Minibinder mutants against a Sphingomonadales toxin

The target was a toxin from Sphingomonadales, with the sequence: MSSYKISQRADEDILSIARYTIATFGAQQAEIYHAGLHKTFDFLASNPAAARERTEIDPPVRAHRYQSHLVVYEIAENGDVLILRVPHAKTDWLND

The starting minibinder was: DKTEELAATLLVRAGRTKHEIKNTKEEIAEAGGHDKRLIRRAARLKKLFNSLVSLFNAAVKIEQ

Co-folded model of the target and the binder:
């Protein structure tokens, strides 16, 4: 059974999303957004190949769109999904 | 503001705790449904989740 793990950098991204969504849209909408984000992580853990590998990036990663953000991940040797970053979809996350 | 930062932290921790509950429930099923250590772990995680949600709701009320 595959699972997911969240990197330190992705943790920081998720906390930043929490700050932004609470401040901008209020607690209820923030709860809804973050519940959907965690369901997306669960979906990717069950479907690791759902997003194509982006070989134009070195090292290659996969990116799956969730609302205004991208879930950037890789598949570990043991089949677990490693959540690497969760940038805003319009941000140049490669230079971050 | 410290209250906004607390609310954000609580929201993130609640999400992680919910994921751990899901994983522990799957471990219980894989172990045959009778592993008391795993059942107690799931119960502790559920109590923690409820506390985090309560604290989150309290934190957002203070901001209002």
């Amino acid at each position: 059974m595959s699972s997911y793990k969240i990197s330190q950098r992705a943790d920081e991204d998720i906390l930043s999303i929490a700050r932004y969504t609470i401040a901008t849209f209020g607690a209820q909408q923030a709860e809804i957004y973050h519940a959907g984000l965690h369901k997306t992580f669960d979906f990717l853990a069950s479907n690791p190949a759902a997003a194509r590998e982006r070989t134009e990036i070195d090292p290659p990663v996969r990116a799956h769109r969730y609302q205004s953000h991208l879930v950037v991940y890789e598949i570990a040797e043991n089949g677990d999904v490693l959540i690497l970053r969760v940038p805003h979809a319009k941000t140049d996350w490669l230079n971050d | 503001d410290k209250t906004e930062e607390l609310a954000a932290t609580l929201l993130v921790r609640a999400g992680r705790t919910k994921h751990e509950i899901k994983n522990t429930k799957e471990e219980i099923a894989e172990a045959g449904g009778h592993d008391k250590r795993l059942i107690r772990r799931a119960a502790r995680l559920k109590k923690l989740f409820n506390s985090l949600v309560s604290l989150f709701n309290a934190a957002v009320k203070i901001e209002q």

All structures were computer-generated, and the effects on binding were predicted from them rather than measured.

The first mutant, H19F, ranked worse than the starting design, which remained the template, the best design so far and the basis for the next edit. In the binder's first helix, the edit replaced a histidine, whose ring can form hydrogen bonds, with a purely hydrophobic aromatic. Neither design could be placed reliably on the target, so no particular contact explained the result.

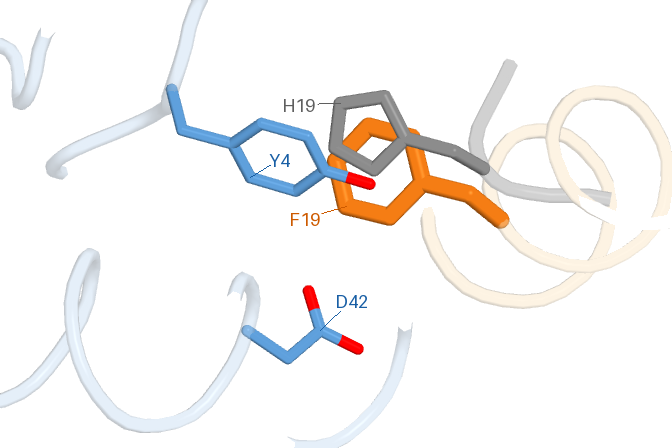
H19F near target Tyr4 and Asp42, with the old side chain in gray, the new one in orange and target residues in blue. Dashes in these pictures mark polar contacts in a single prediction; the text goes by what most predictions agree on, which may be fewer bonds.

K22R, also in the first helix, gave a predicted loss and was dropped. Arginine kept the positive charge but spread it over a broad, flat guanidinium group. The binding mode was uncertain with either residue, although the outcome suggested that more than charge mattered at this position.

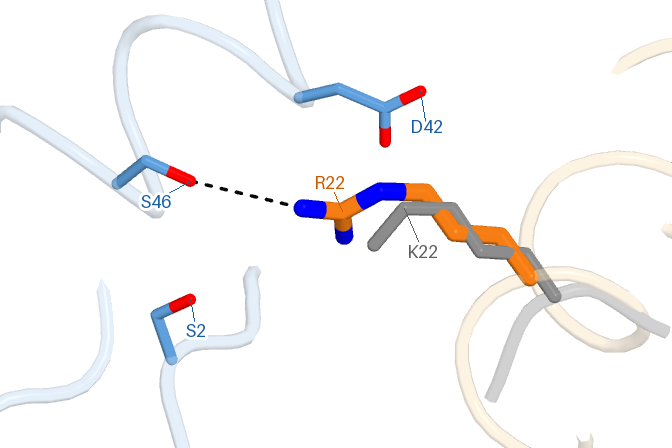
K22R with target Ser2, Asp42 and Ser46.

With T24V, predicted affinity was essentially unchanged, and the template kept Thr24. Valine has nearly the same branched shape as threonine, with a methyl in place of the hydroxyl. That hydroxyl in the first helix seemed to matter little, but neither model was dependable enough to assign contacts.

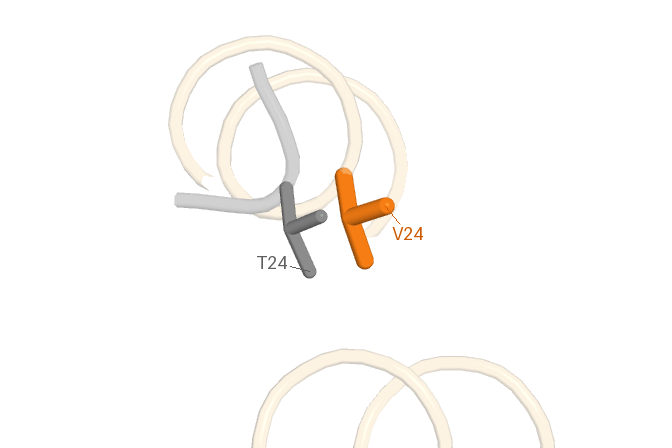
T24V, with no target residue near enough to be drawn.

The double mutant A8I/H19K was predicted to destabilize the complex and was set aside. Both edits lay in the first helix, where a small alanine became a bulky, branched isoleucine and a histidine ring became a flexible, positively charged chain. The interface remained undefined, and the cost could not be divided between the two edits.

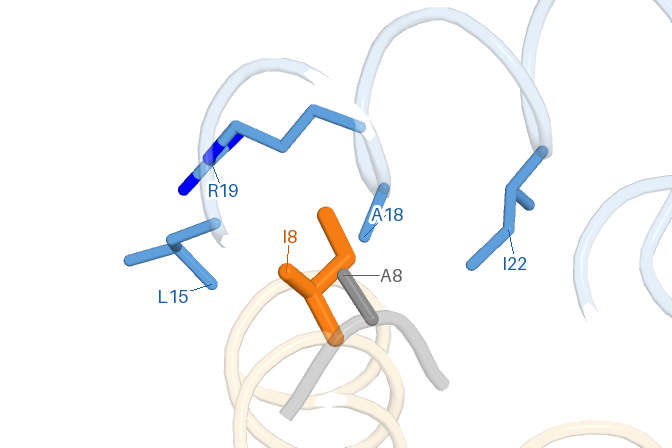
The A8I edit of A8I/H19K, with target Leu15, Ala18, Arg19 and Ile22.

A8I/E26N ranked worse than the template and was not kept. Here the isoleucine came with a neutral amide in place of an acid farther along the first helix, and again no trustworthy binding mode emerged. Two losses sharing A8I cast suspicion on the larger side chain at binder position 8, though neither mutant tested it alone.

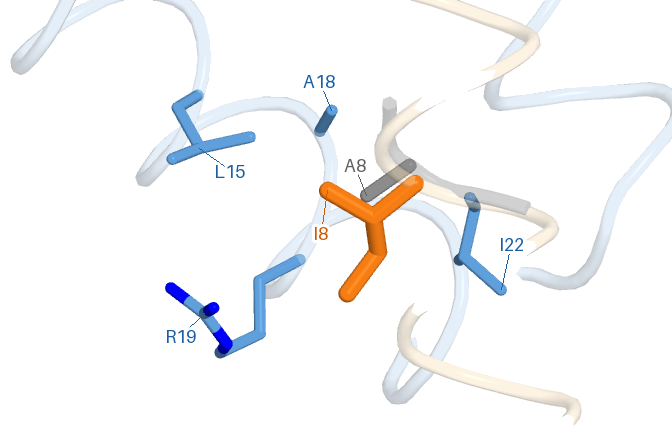
The A8I edit of A8I/E26N, with target Leu15, Ala18, Arg19 and Ile22.

V12A decreased predicted affinity, so the binder kept Val12. The edit trimmed a branched hydrophobic side chain in the first helix to a single methyl group. Since alanine generally favors helices more than valine does, lost nonpolar surface seemed a likelier cause than a weakened helix, but the models were too uncertain to confirm this.

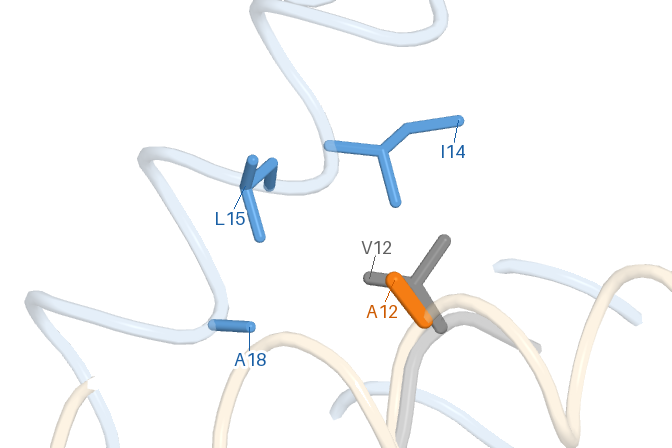
V12A with target Ile14, Leu15 and Ala18.

F56Y, in the second helix, was predicted to stabilize the complex and became the new template. For the first time, the binder took up a well-defined position on the target, with its Tyr56 lying against target Glu31 and forming a hydrogen bond to it. The edit added only a hydroxyl, so the benefit plausibly came from offering a donor to the target's carboxylate while keeping the ring for packing.

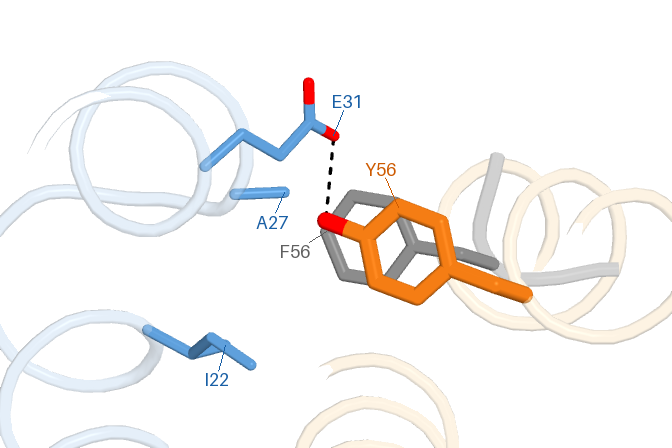
F56Y with target Ile22, Ala27 and Glu31.

A8L brought a large predicted loss and was rejected. In the template, Ala8 of the binder's first helix nestled against target Ala18 and Arg19, whereas the leucine mutant could no longer be placed with confidence. The helices probably approached too closely here to admit much more than a methyl group, a reading consistent with both earlier mutants containing A8I.

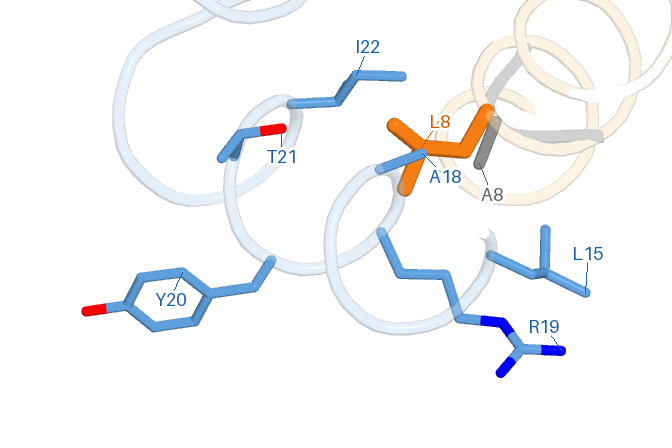
A8L laid onto the earlier design's pose, with target residues including Leu15, Ala18, Arg19 and Ile22.

E63L ranked better and was carried forward. Near the end of the binder's second helix, Glu63 had made no consistent contact with the target, and Leu63 only grazed target Ile22. Elsewhere, binder Glu26 came to rest against target Met1. A nonpolar residue may have suited the neighborhood of an isoleucine better than a charged one, but so light a contact explained the result only in part.

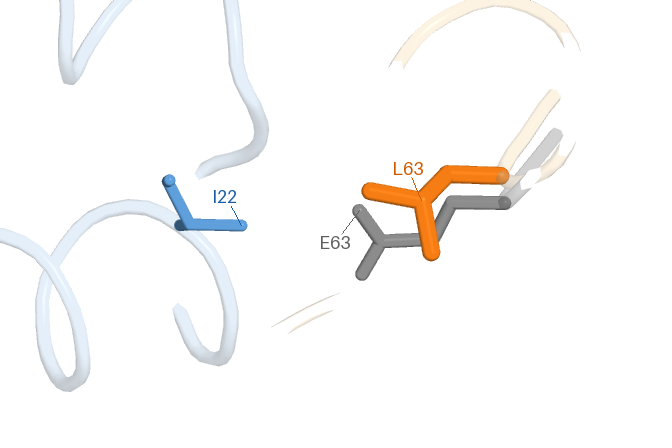
E63L with target Ile22.

For T9K/Y56F, predicted affinity decreased, and the template stayed as it was. Binder position 9, in the first helix, only brushed target Leu15 whether it held threonine or lysine. Binder Phe56 packed against target Ala27 and Glu31 but could not make the tyrosine's hydrogen bond to Glu31. Given the earlier result for F56Y alone, the missing hydroxyl was the likely cause, although the lysine may have contributed.

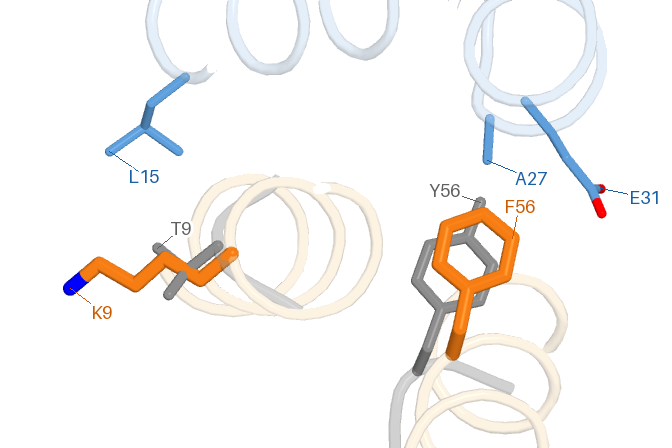
T9K/Y56F with target Leu15, Ala27 and Glu31.

R16S ranked level with the template and was not adopted. Arg16, in the binder's first helix, had leaned on target Ile6 and formed a salt bridge with target Asp11, while the short serine made no lasting contact. Giving up both interactions at no evident cost suggested that their net value was small, perhaps because a long, charged side chain must shed water and lose mobility to make them.

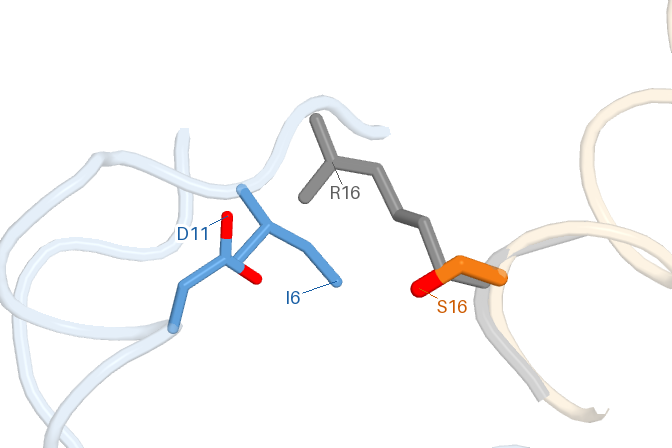
R16S with target Ile6 and Asp11.

L11I was predicted to destabilize the complex, so the first helix retained its leucine. Binder Leu11 had packed against target Ala30, Glu31 and His34. Isoleucine kept Ala30 and His34 but exchanged Glu31 for Ile22. Binder Tyr56 also gained a hydrogen bond to the backbone of target Ala27, while binder Glu26 lost its packing against target Met1. As the two isomers differ only in where they branch, this site appeared to select for shape as well as hydrophobicity.

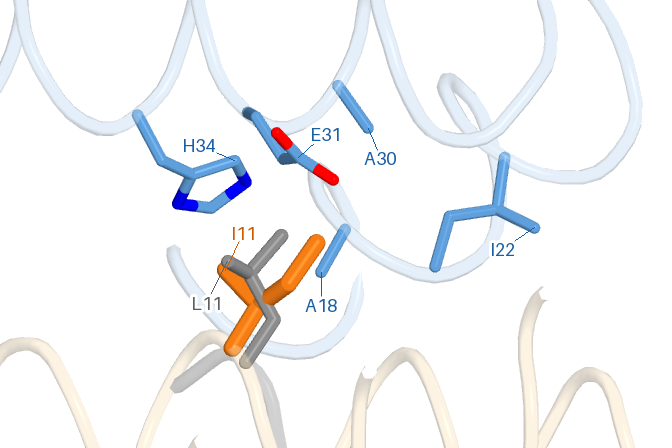
L11I with target Ala18, Ile22, Ala30, Glu31 and His34.

E30D made no appreciable difference to predicted affinity, and the template kept Glu30. The edit shortened an acidic side chain late in the first helix by one methylene. Both versions made only glancing contact with target Met1, as might be expected of a position at the margin of the interface.

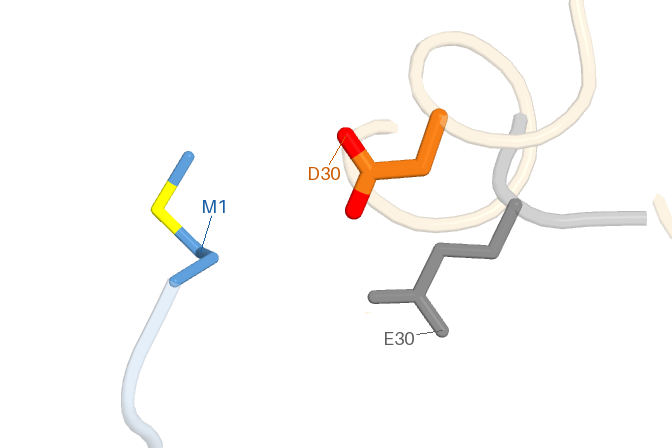
E30D with target Met1.

R16N gave a predicted gain and entered the template. Binder Asn16 formed a hydrogen bond to target Asp11, replacing the arginine's salt bridge to that residue and its packing against target Ile6. The contact between binder Glu26 and target Met1 also loosened. Across the three residues tried here, reach offered a plausible explanation: serine seemed too short to engage Asp11, arginine engaged it at the price of ordering a long chain, and asparagine did so with a compact, neutral amide.

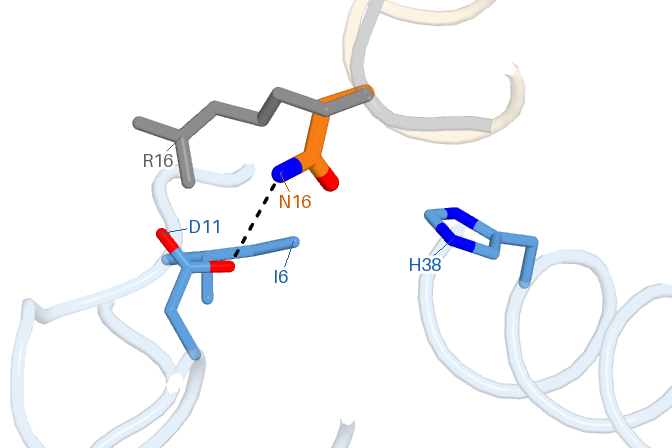
R16N with target Ile6, Asp11 and His38.

D1S/E26M increased predicted affinity, and both edits were kept. Binder residue 1, in the loop at the amino terminus, had no stable target contact as either aspartate or serine. In the first helix, Met26 packed against target Met1, which Glu26 had only skimmed. Pairing two flexible, nonpolar side chains was the more visible explanation, but each edit also removed a negative charge, and neither was tested alone.

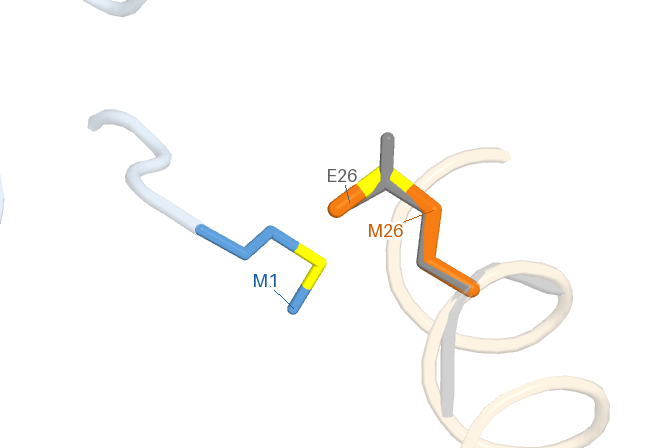
The E26M edit of D1S/E26M, with target Met1.

G15L/N23V, a pair of edits in the first helix, ranked better and became the template. Binder Gly15 had scarcely reached target His34 and His38, whereas Leu15 packed against both. Binder Asn23 had lightly touched target Ser3 and Tyr4, and Val23 kept only the faint contact with Ser3. Elsewhere, binder Glu5 lost its salt bridge to target Arg19, and binder Val12 its packing against target His34. Leucine may have filled a gap beside the histidines and steadied the helix relative to glycine, but its share could not be separated from that of N23V.

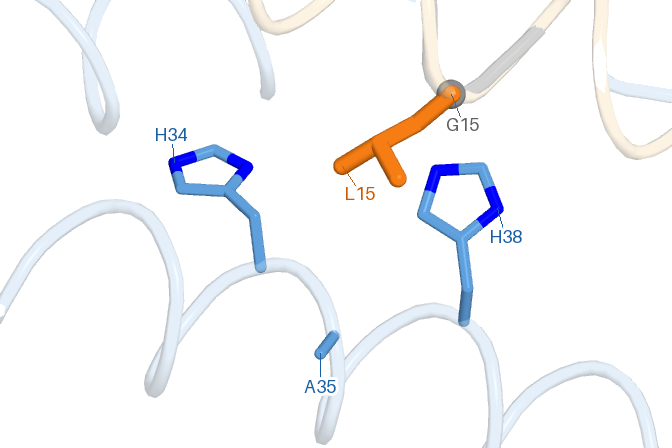
The G15L edit of G15L/N23V, with target His34, Ala35 and His38.

The best design overall carried D1S/G15L/R16N/N23V/E26M/F56Y/E63L and ranked far better than the start, with a confidently modelled interface. Its sequence was: SKTEELAATLLVRALNTKHEIKVTKMEIAEAGGHDKRLIRRAARLKKLFNSLVSLYNAAVKILQ

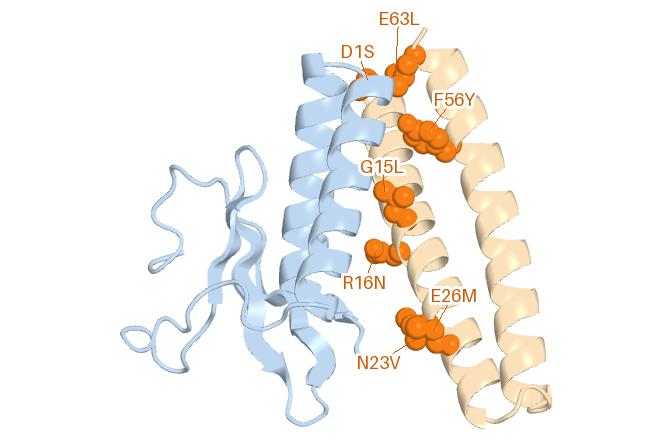
The whole final complex, with the target in pale blue, the binder in pale orange and the side chains that differ from the start as orange spheres.

Overall, the predictions favored a first helix with a nonpolar face closely matched in size and shape to the target. That meant a small Ala8 against target Ala18 and Arg19, Leu11 against target Ala30, Glu31 and His34, and Val12 against target Ile14 and Leu15. Larger hydrophobic residues appeared to suit binder position 15, beside target His34 and His38, and position 26, beside target Met1, although each arrived with a second edit. Binder Glu4 against target Ile22 and Ala23, and binder Val60 against target Ala27, completed the packing but were never varied. At the edge, leucine was preferred to glutamate at binder position 63.

Around that face, the predictions favored specific polar partners: binder Tyr56 for target Glu31 and binder Asn16 for target Asp11. In the final model, binder His19 packed against target Tyr4 and hydrogen-bonded to both its backbone and its side chain, and binder Lys22 formed a salt bridge with target Asp42, which may explain why the early replacements at those positions fared poorly. The changes to avoid, on these predictions, were added bulk at binder position 8 above all, then isoleucine at 11, alanine at 12, arginine at 22, and phenylalanine in place of the hydrogen-bonding rings at 19 and 56.